Mutating a minibinder against a Solitalea peptidyl-prolyl cis-trans isomerase

The target was a peptidyl-prolyl cis-trans isomerase from Solitalea: MKNLLLFSFLALVLVTSCKKDNYDPLAQQREEERKFNEQLAKDTVIISNFLKQNELPYQRSKEGVYYKIVEPGVGSIVYNATTKIQVKFRALLLDGTVIDESAKDTPVTYTLGDLIAGFQIGVPLIQPGGKVILYIPSGYVFGTRAIVDNSGKQIAPPNSNFIFELELVQAI

The starting design was a 68-residue minibinder: MLSEAFSLYRQFNVAFRAYVRRKGRSPEDEKVLKASDVLKLLIMNRPLYREERERERERERERERERE

The site combined a hydrophobic patch, including target Phe89, Leu115, Ile116 and Phe142, with a loop running through target Arg145 to Val148. The binder's third helix lay on the patch, and the segment leading into it formed backbone hydrogen bonds with the loop. Its first helix reached a target helix bearing Gln29, Glu32 and Phe36. All structures and binding outcomes here were computed predictions, untested by experiment.

The first variant was Phe16Tyr + Ile43Phe. Binder Phe16 had rested against target Arg145, and binder Ile43 against target Tyr110 and Leu115. Predicted binding was essentially unchanged, so the starting design remained the running best. The tyrosine kept the arginine contact, and the new phenylalanine also reached target Val87, Phe89 and Phe119, although binder Phe12 lost target Ile116. Broader contact did not guarantee a gain.

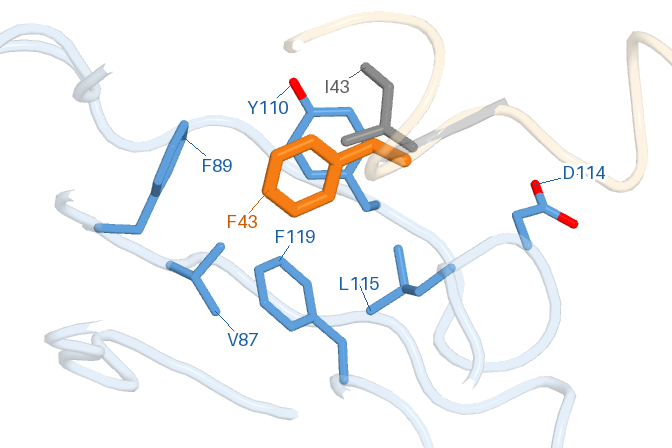
Ile43Phe is shown with the old side chain gray, the new one orange, and target residues including Val87, Phe89, Tyr110 and Phe119 blue. Only one of the repeated predictions is pictured each time, with dashes for its possible hydrogen bonds; some don't hold up in repeat predictions, and the text doesn't count them.

Leu33Ile + Ile43Phe paired the same phenylalanine with a loop mutation. Binder Leu33 had touched target Phe142 and Ile147 while its backbone bonded to target Ala146 and Val148. The variant ranked better and became the running best. Binder Ile33 retained those interactions and added target Arg145, and Phe43 made its wider contacts again. A beta-branched residue may suit this strand-like pairing, though neither mutation was tested alone.

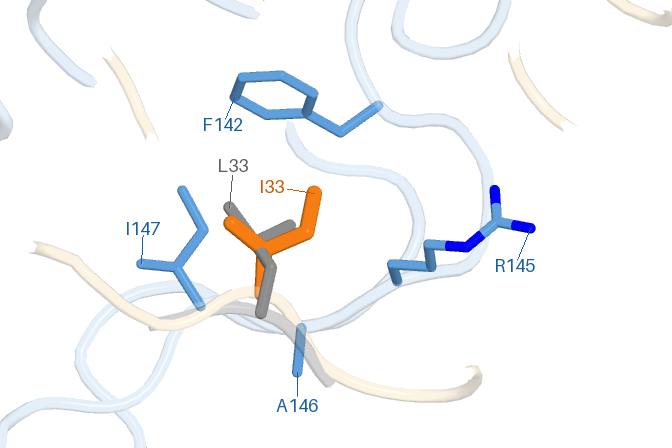
Leu33Ile is shown with target Phe142, Arg145, Ala146 and Ile147.

Lys31Asp reversed a charge in the binder's second helix, where the lysine had only grazed target Thr144, Arg145 and Ala146. Predicted affinity decreased sharply, and the binder could not be placed reliably. Such slight contacts did not explain the loss. Aspartate may have disturbed the helix leading into the binding loop.

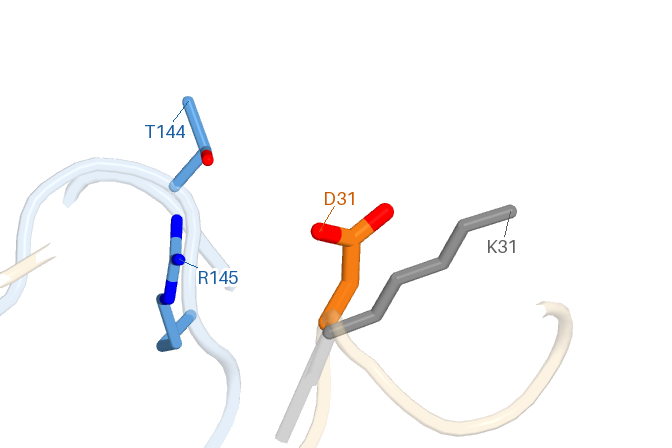
Lys31Asp is shown with target Thr144 and Arg145.

In Lys34Glu + Leu42Pro, binder Lys34 had brushed target Ile147 and Val148. Binder Leu42 had sat among target Phe89, Ile116, Phe142 and Phe164, with a backbone hydrogen bond to that isoleucine. The pair ranked far worse and gave no dependable complex. Proline lacks an amide hydrogen and could have distorted the helix at this central position, but the charge reversal may also have contributed.

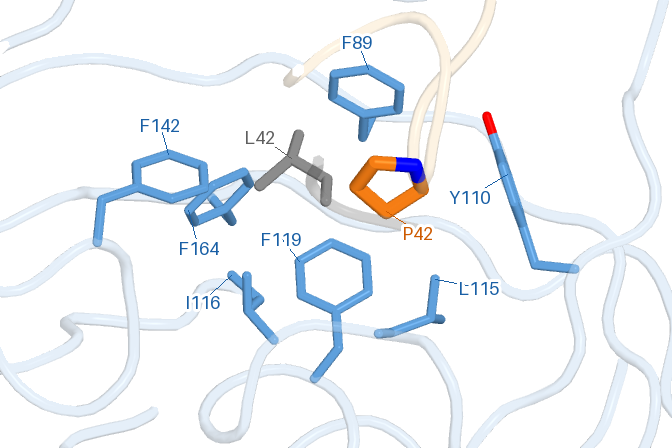
Leu42Pro is shown among target Phe89, Ile116, Phe142 and Phe164.

Phe12Glu + Val32Thr altered binder residues that had touched target Phe142 and Val148, respectively. This variant was expected to be a weaker binder. The threonine preserved its contact, while the glutamate left target Phe142 for Ile116 and a hydrogen bond to the backbone of Ala117. Binder Ile33 also lost target Ile147. The new bond perhaps failed to repay the cost of putting a charge on a hydrophobic surface.

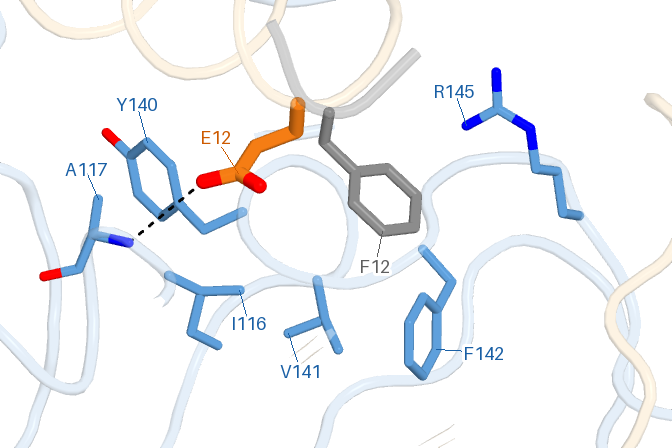
Phe12Glu is shown with target Ile116, Ala117 and Phe142.

Phe12Tyr + Ala35Lys changed the same ring beside target Phe142, along with an alanine whose backbone bonded to target Val148. The ranking hardly moved. Binder Tyr12 touched target Phe142 and Ile116, and Lys35 added contact with target Ile155 and a bond to the backbone of target Ile99. Binder Leu41 lost target Phe142, however, so gains and losses may have balanced.

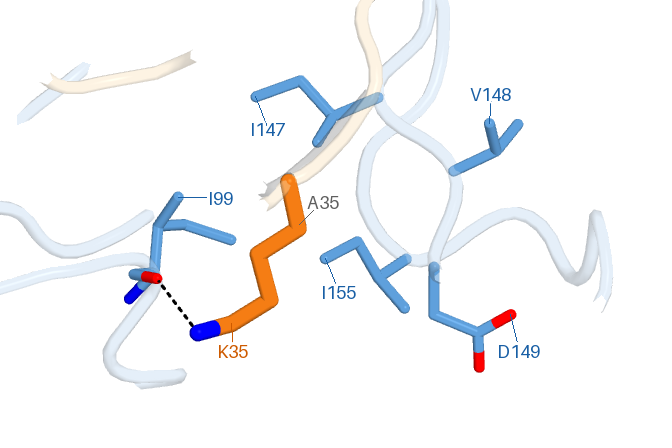
Ala35Lys is shown with target Ile99, Val148 and Ile155.

Leu42Phe + Arg50Lys replaced the binder's leucine in the hydrophobic patch and an arginine that had skimmed target Asp114. Predicted affinity stayed about level. Binder Phe42 kept the leucine's contacts and added target Ala91, while Lys50 found no lasting partner. The patch apparently had room for a ring without clearly rewarding it.

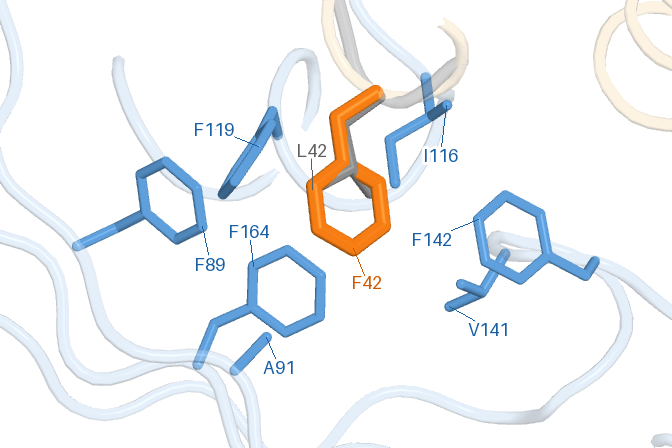
Leu42Phe is shown among target Phe89, Ala91, Ile116, Phe142 and Phe164.

Phe16Trp + Phe43Tyr enlarged two binder rings, the first lying against target Arg145 and the second among target Val87, Phe89, Tyr110, Leu115 and Phe119. Predicted binding was greatly reduced. The tryptophan still met the arginine, but binder Tyr43 retained only target Tyr110, and nearby binder residues 38, 42 and 45 also lost interactions. The pocket may have rejected the hydroxyl, although a cost from tryptophan could not be excluded.

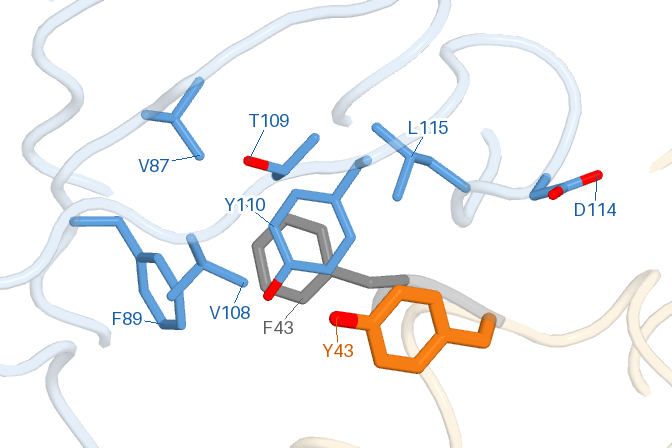
Phe43Tyr is shown with target Val87, Phe89, Tyr110 and Leu115.

Phe43Met exchanged the ring in that same pocket for a flexible side chain. It ranked about level with the running best. Methionine gave up target Val87 but held the other contacts, suggesting that the pocket needed nonpolar bulk more than an aromatic ring.

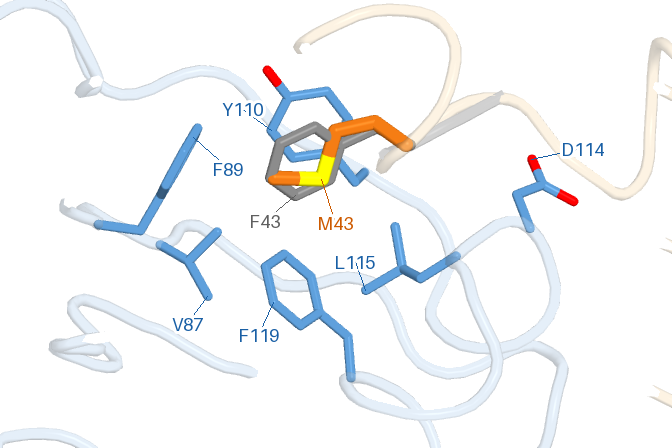
Phe43Met is shown with target Phe89, Tyr110, Leu115 and Phe119.

Leu8Ile + Leu41Glu changed two binder leucines, the first touching target Ala117 and Gln120 and the second target Phe142. The variant was predicted to bind much more weakly, and no trustworthy arrangement emerged. A carboxylate beside the hydrophobic patch was a plausible cause, as was beta-branching within the first helix.

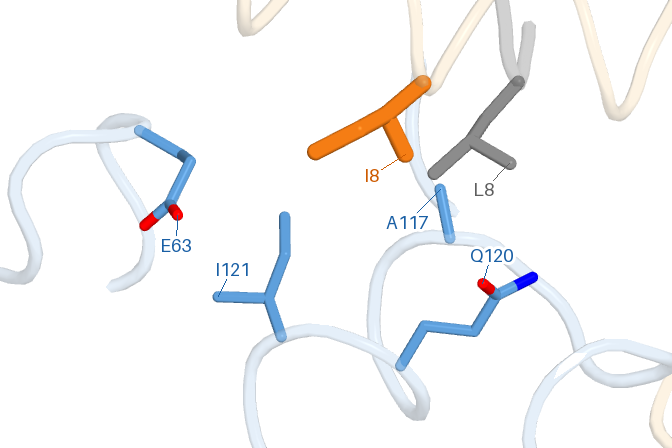
Leu8Ile is shown with target Glu63, Ala117, Gln120 and Ile121.

In Glu30Met + Phe43Leu, binder Glu30 had bonded through its backbone to target Arg145, and Phe43 had filled the pocket by target Phe89. Predicted binding showed no real change. The backbone bond survived, as such bonds often do when only a side chain changes. Leucine made the same pocket contacts as methionine had, supporting a tolerance for different nonpolar shapes.

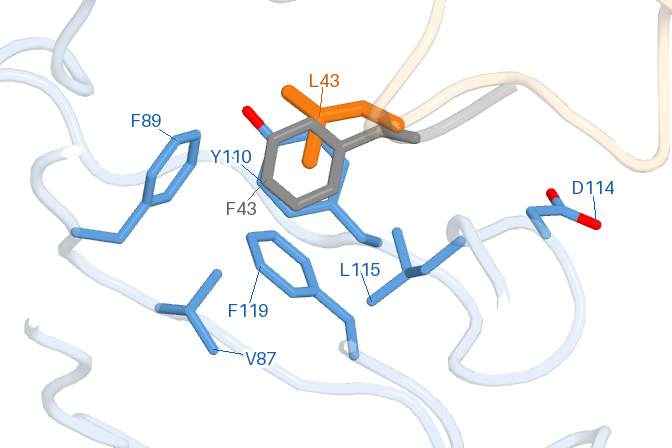
Phe43Leu is shown with target Phe89, Tyr110, Leu115 and Phe119.

Phe16Glu + Ile33Asp put acids at two binder positions that touched target Arg145, the second also contacting target Phe142 and Ile147. It ranked far worse, with no credible binding mode. A nearby arginine was evidently not enough to favor these acids, perhaps because the original residues had covered its aliphatic stem and the neighboring nonpolar surface.

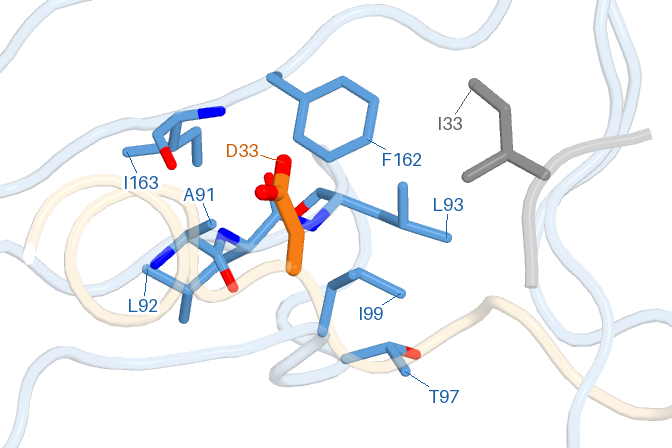
Ile33Asp is shown with the variant laid onto the earlier design's pose, near target Ala91, Leu93, Ile99 and Phe162.

Ile33Arg + Leu39Ile gave that loop position a positive charge and replaced a binder leucine resting on target Phe89. Predicted affinity decreased steeply, and the binder's placement was again uncertain. Both results were consistent with position 33 needing a hydrophobic residue, though each involved a second mutation.

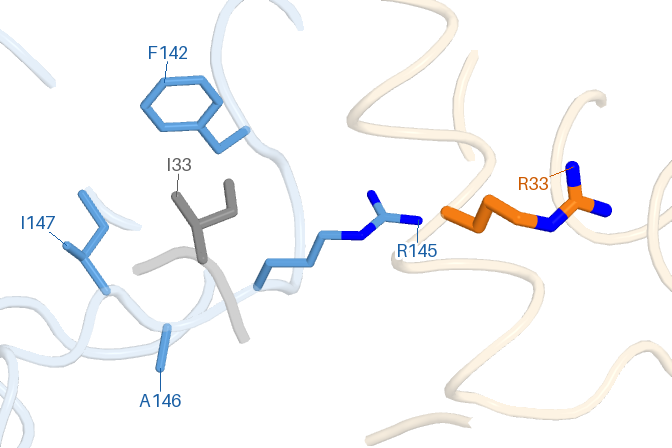
Ile33Arg is shown with the variant laid onto the earlier design's pose, near target Phe142, Arg145 and Ile147.

For Tyr9Gln + Asn45Ser, binder Tyr9 had touched target Phe36 and Gly139, and Asn45 had shared a backbone hydrogen bond with target Asp114. The variant ranked about the same. Glutamine kept the phenylalanine contact, while serine lost the bond and made only faint contact. The lost interactions therefore seemed dispensable.

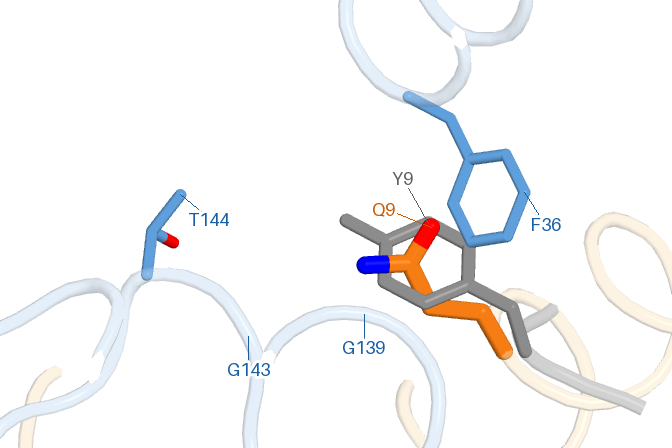
Tyr9Gln is shown with target Phe36, Gly139, Gly143 and Thr144.

Ala5Pro changed the start of the binder's first helix, where alanine had touched target Tyr140. Predicted affinity increased, making this the running best. Proline kept that contact and added target Glu63, while binder Leu2 gained target Ala81, Leu112 and Gln120, and Leu41 lost target Phe142. Proline suits a helix's first turn, where no amide hydrogen is needed for helical bonding, and its rigidity may have steered the binder's N-terminus onto the target.

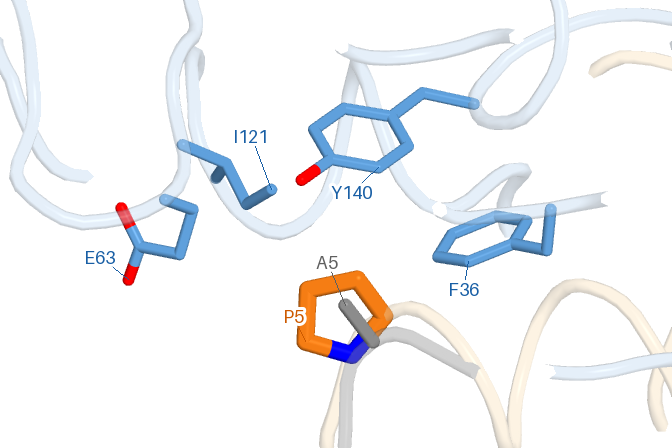
Ala5Pro is shown with target Phe36, Glu63, Ile121 and Tyr140.

In Leu2Phe + Phe16Gln, binder Leu2 had nestled among target Asn80, Ala81, Leu112 and Gln120, and Phe16 had covered target Arg145. The result was expected to be a far weaker binder. The pose shifted, leaving Phe2 without a stable partner and Gln16 scarcely reaching the arginine. Binder Pro5 lost target Tyr140, and Phe6 and Arg10 lost interactions with target Gln29. Either mutation could have unseated the first helix.

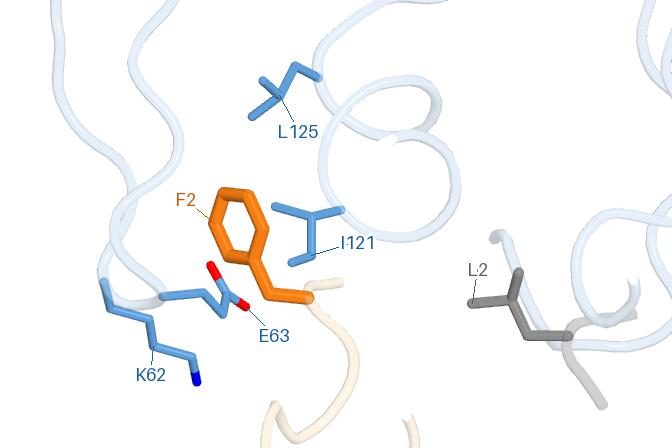
Leu2Phe is shown with the old binder laid onto the new pose, near target Lys62, Glu63, Ile121 and Leu125.

Phe16Leu + Lys34Arg replaced the binder's ring against target Arg145 and its lysine at the edge of target Ile147 and Val148. This variant was predicted to bind more tightly and became the running best. Both new residues made the same contacts as the old, leaving the gain unexplained. Leucine's strong helix preference was one possibility, but neither mutation could be credited alone.

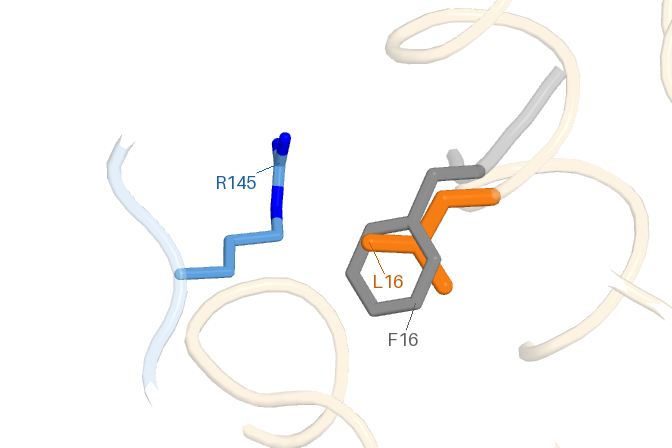
Phe16Leu is shown beside target Arg145.

Leu2Phe + Arg46Ala changed the binder's leucine by target Leu112 and an arginine in its third helix. That arginine had lain against target Gly113 and Asp114, forming a salt bridge with the latter and a hydrogen bond to the backbone of target Ala81. Predicted binding was reduced. This time Phe2 kept the leucine's contacts and added target Tyr79, though binder Leu8 lost target Gln120. Ala46 still touched the aspartate and bonded to its backbone, but the loss of the salt bridge and the bond to target Ala81 plausibly contributed to the decline.

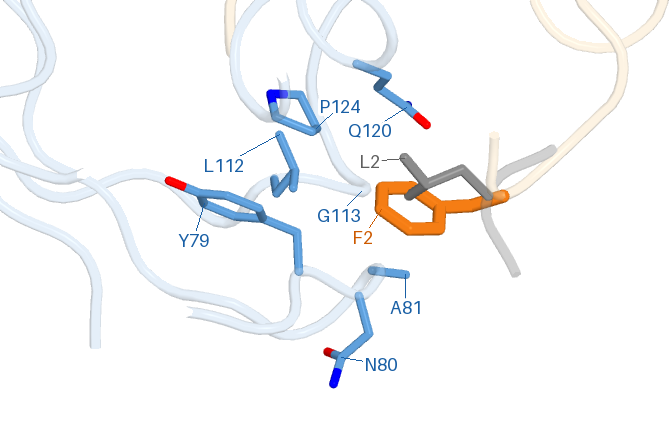
Leu2Phe is shown with target Tyr79, Asn80, Ala81, Leu112 and Gln120.

The best design overall carried Ala5Pro + Phe16Leu + Leu33Ile + Lys34Arg + Ile43Phe. It ranked far better than the start and had a confidently predicted interface.

Its sequence was: MLSEPFSLYRQFNVALRAYVRRKGRSPEDEKVIRASDVLKLLFMNRPLYREERERERERERERERERE

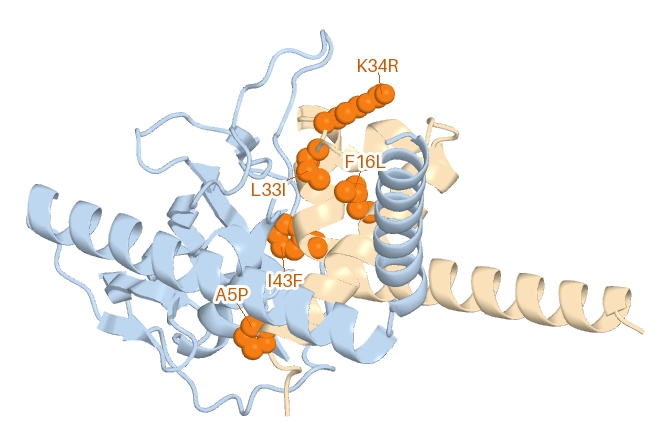
The whole final complex is shown with the target pale blue, the binder pale orange, and side chains that differ from the start as orange spheres.

The predictions favored a binder with nonpolar bulk at positions 42 and 43, facing the patch around target Phe89. Leucine or phenylalanine served at 42, and phenylalanine, methionine or leucine at 43. They also favored a hydrophobic residue such as isoleucine at binder position 33, backbone-paired with the target loop, and one such as leucine at 16, against target Arg145. Around this core, the preferred binder had proline at 5, leucine at 2, an aromatic ring at 12, and arginine at 46 opposite target Asp114.

The clearest thing to avoid was aspartate at binder position 31. On the less certain evidence of paired mutations, the predictions also disfavored charges at 33, glutamate at 12 or 41, glutamate or glutamine at 16, proline at 42, tyrosine at 43 and alanine at 46.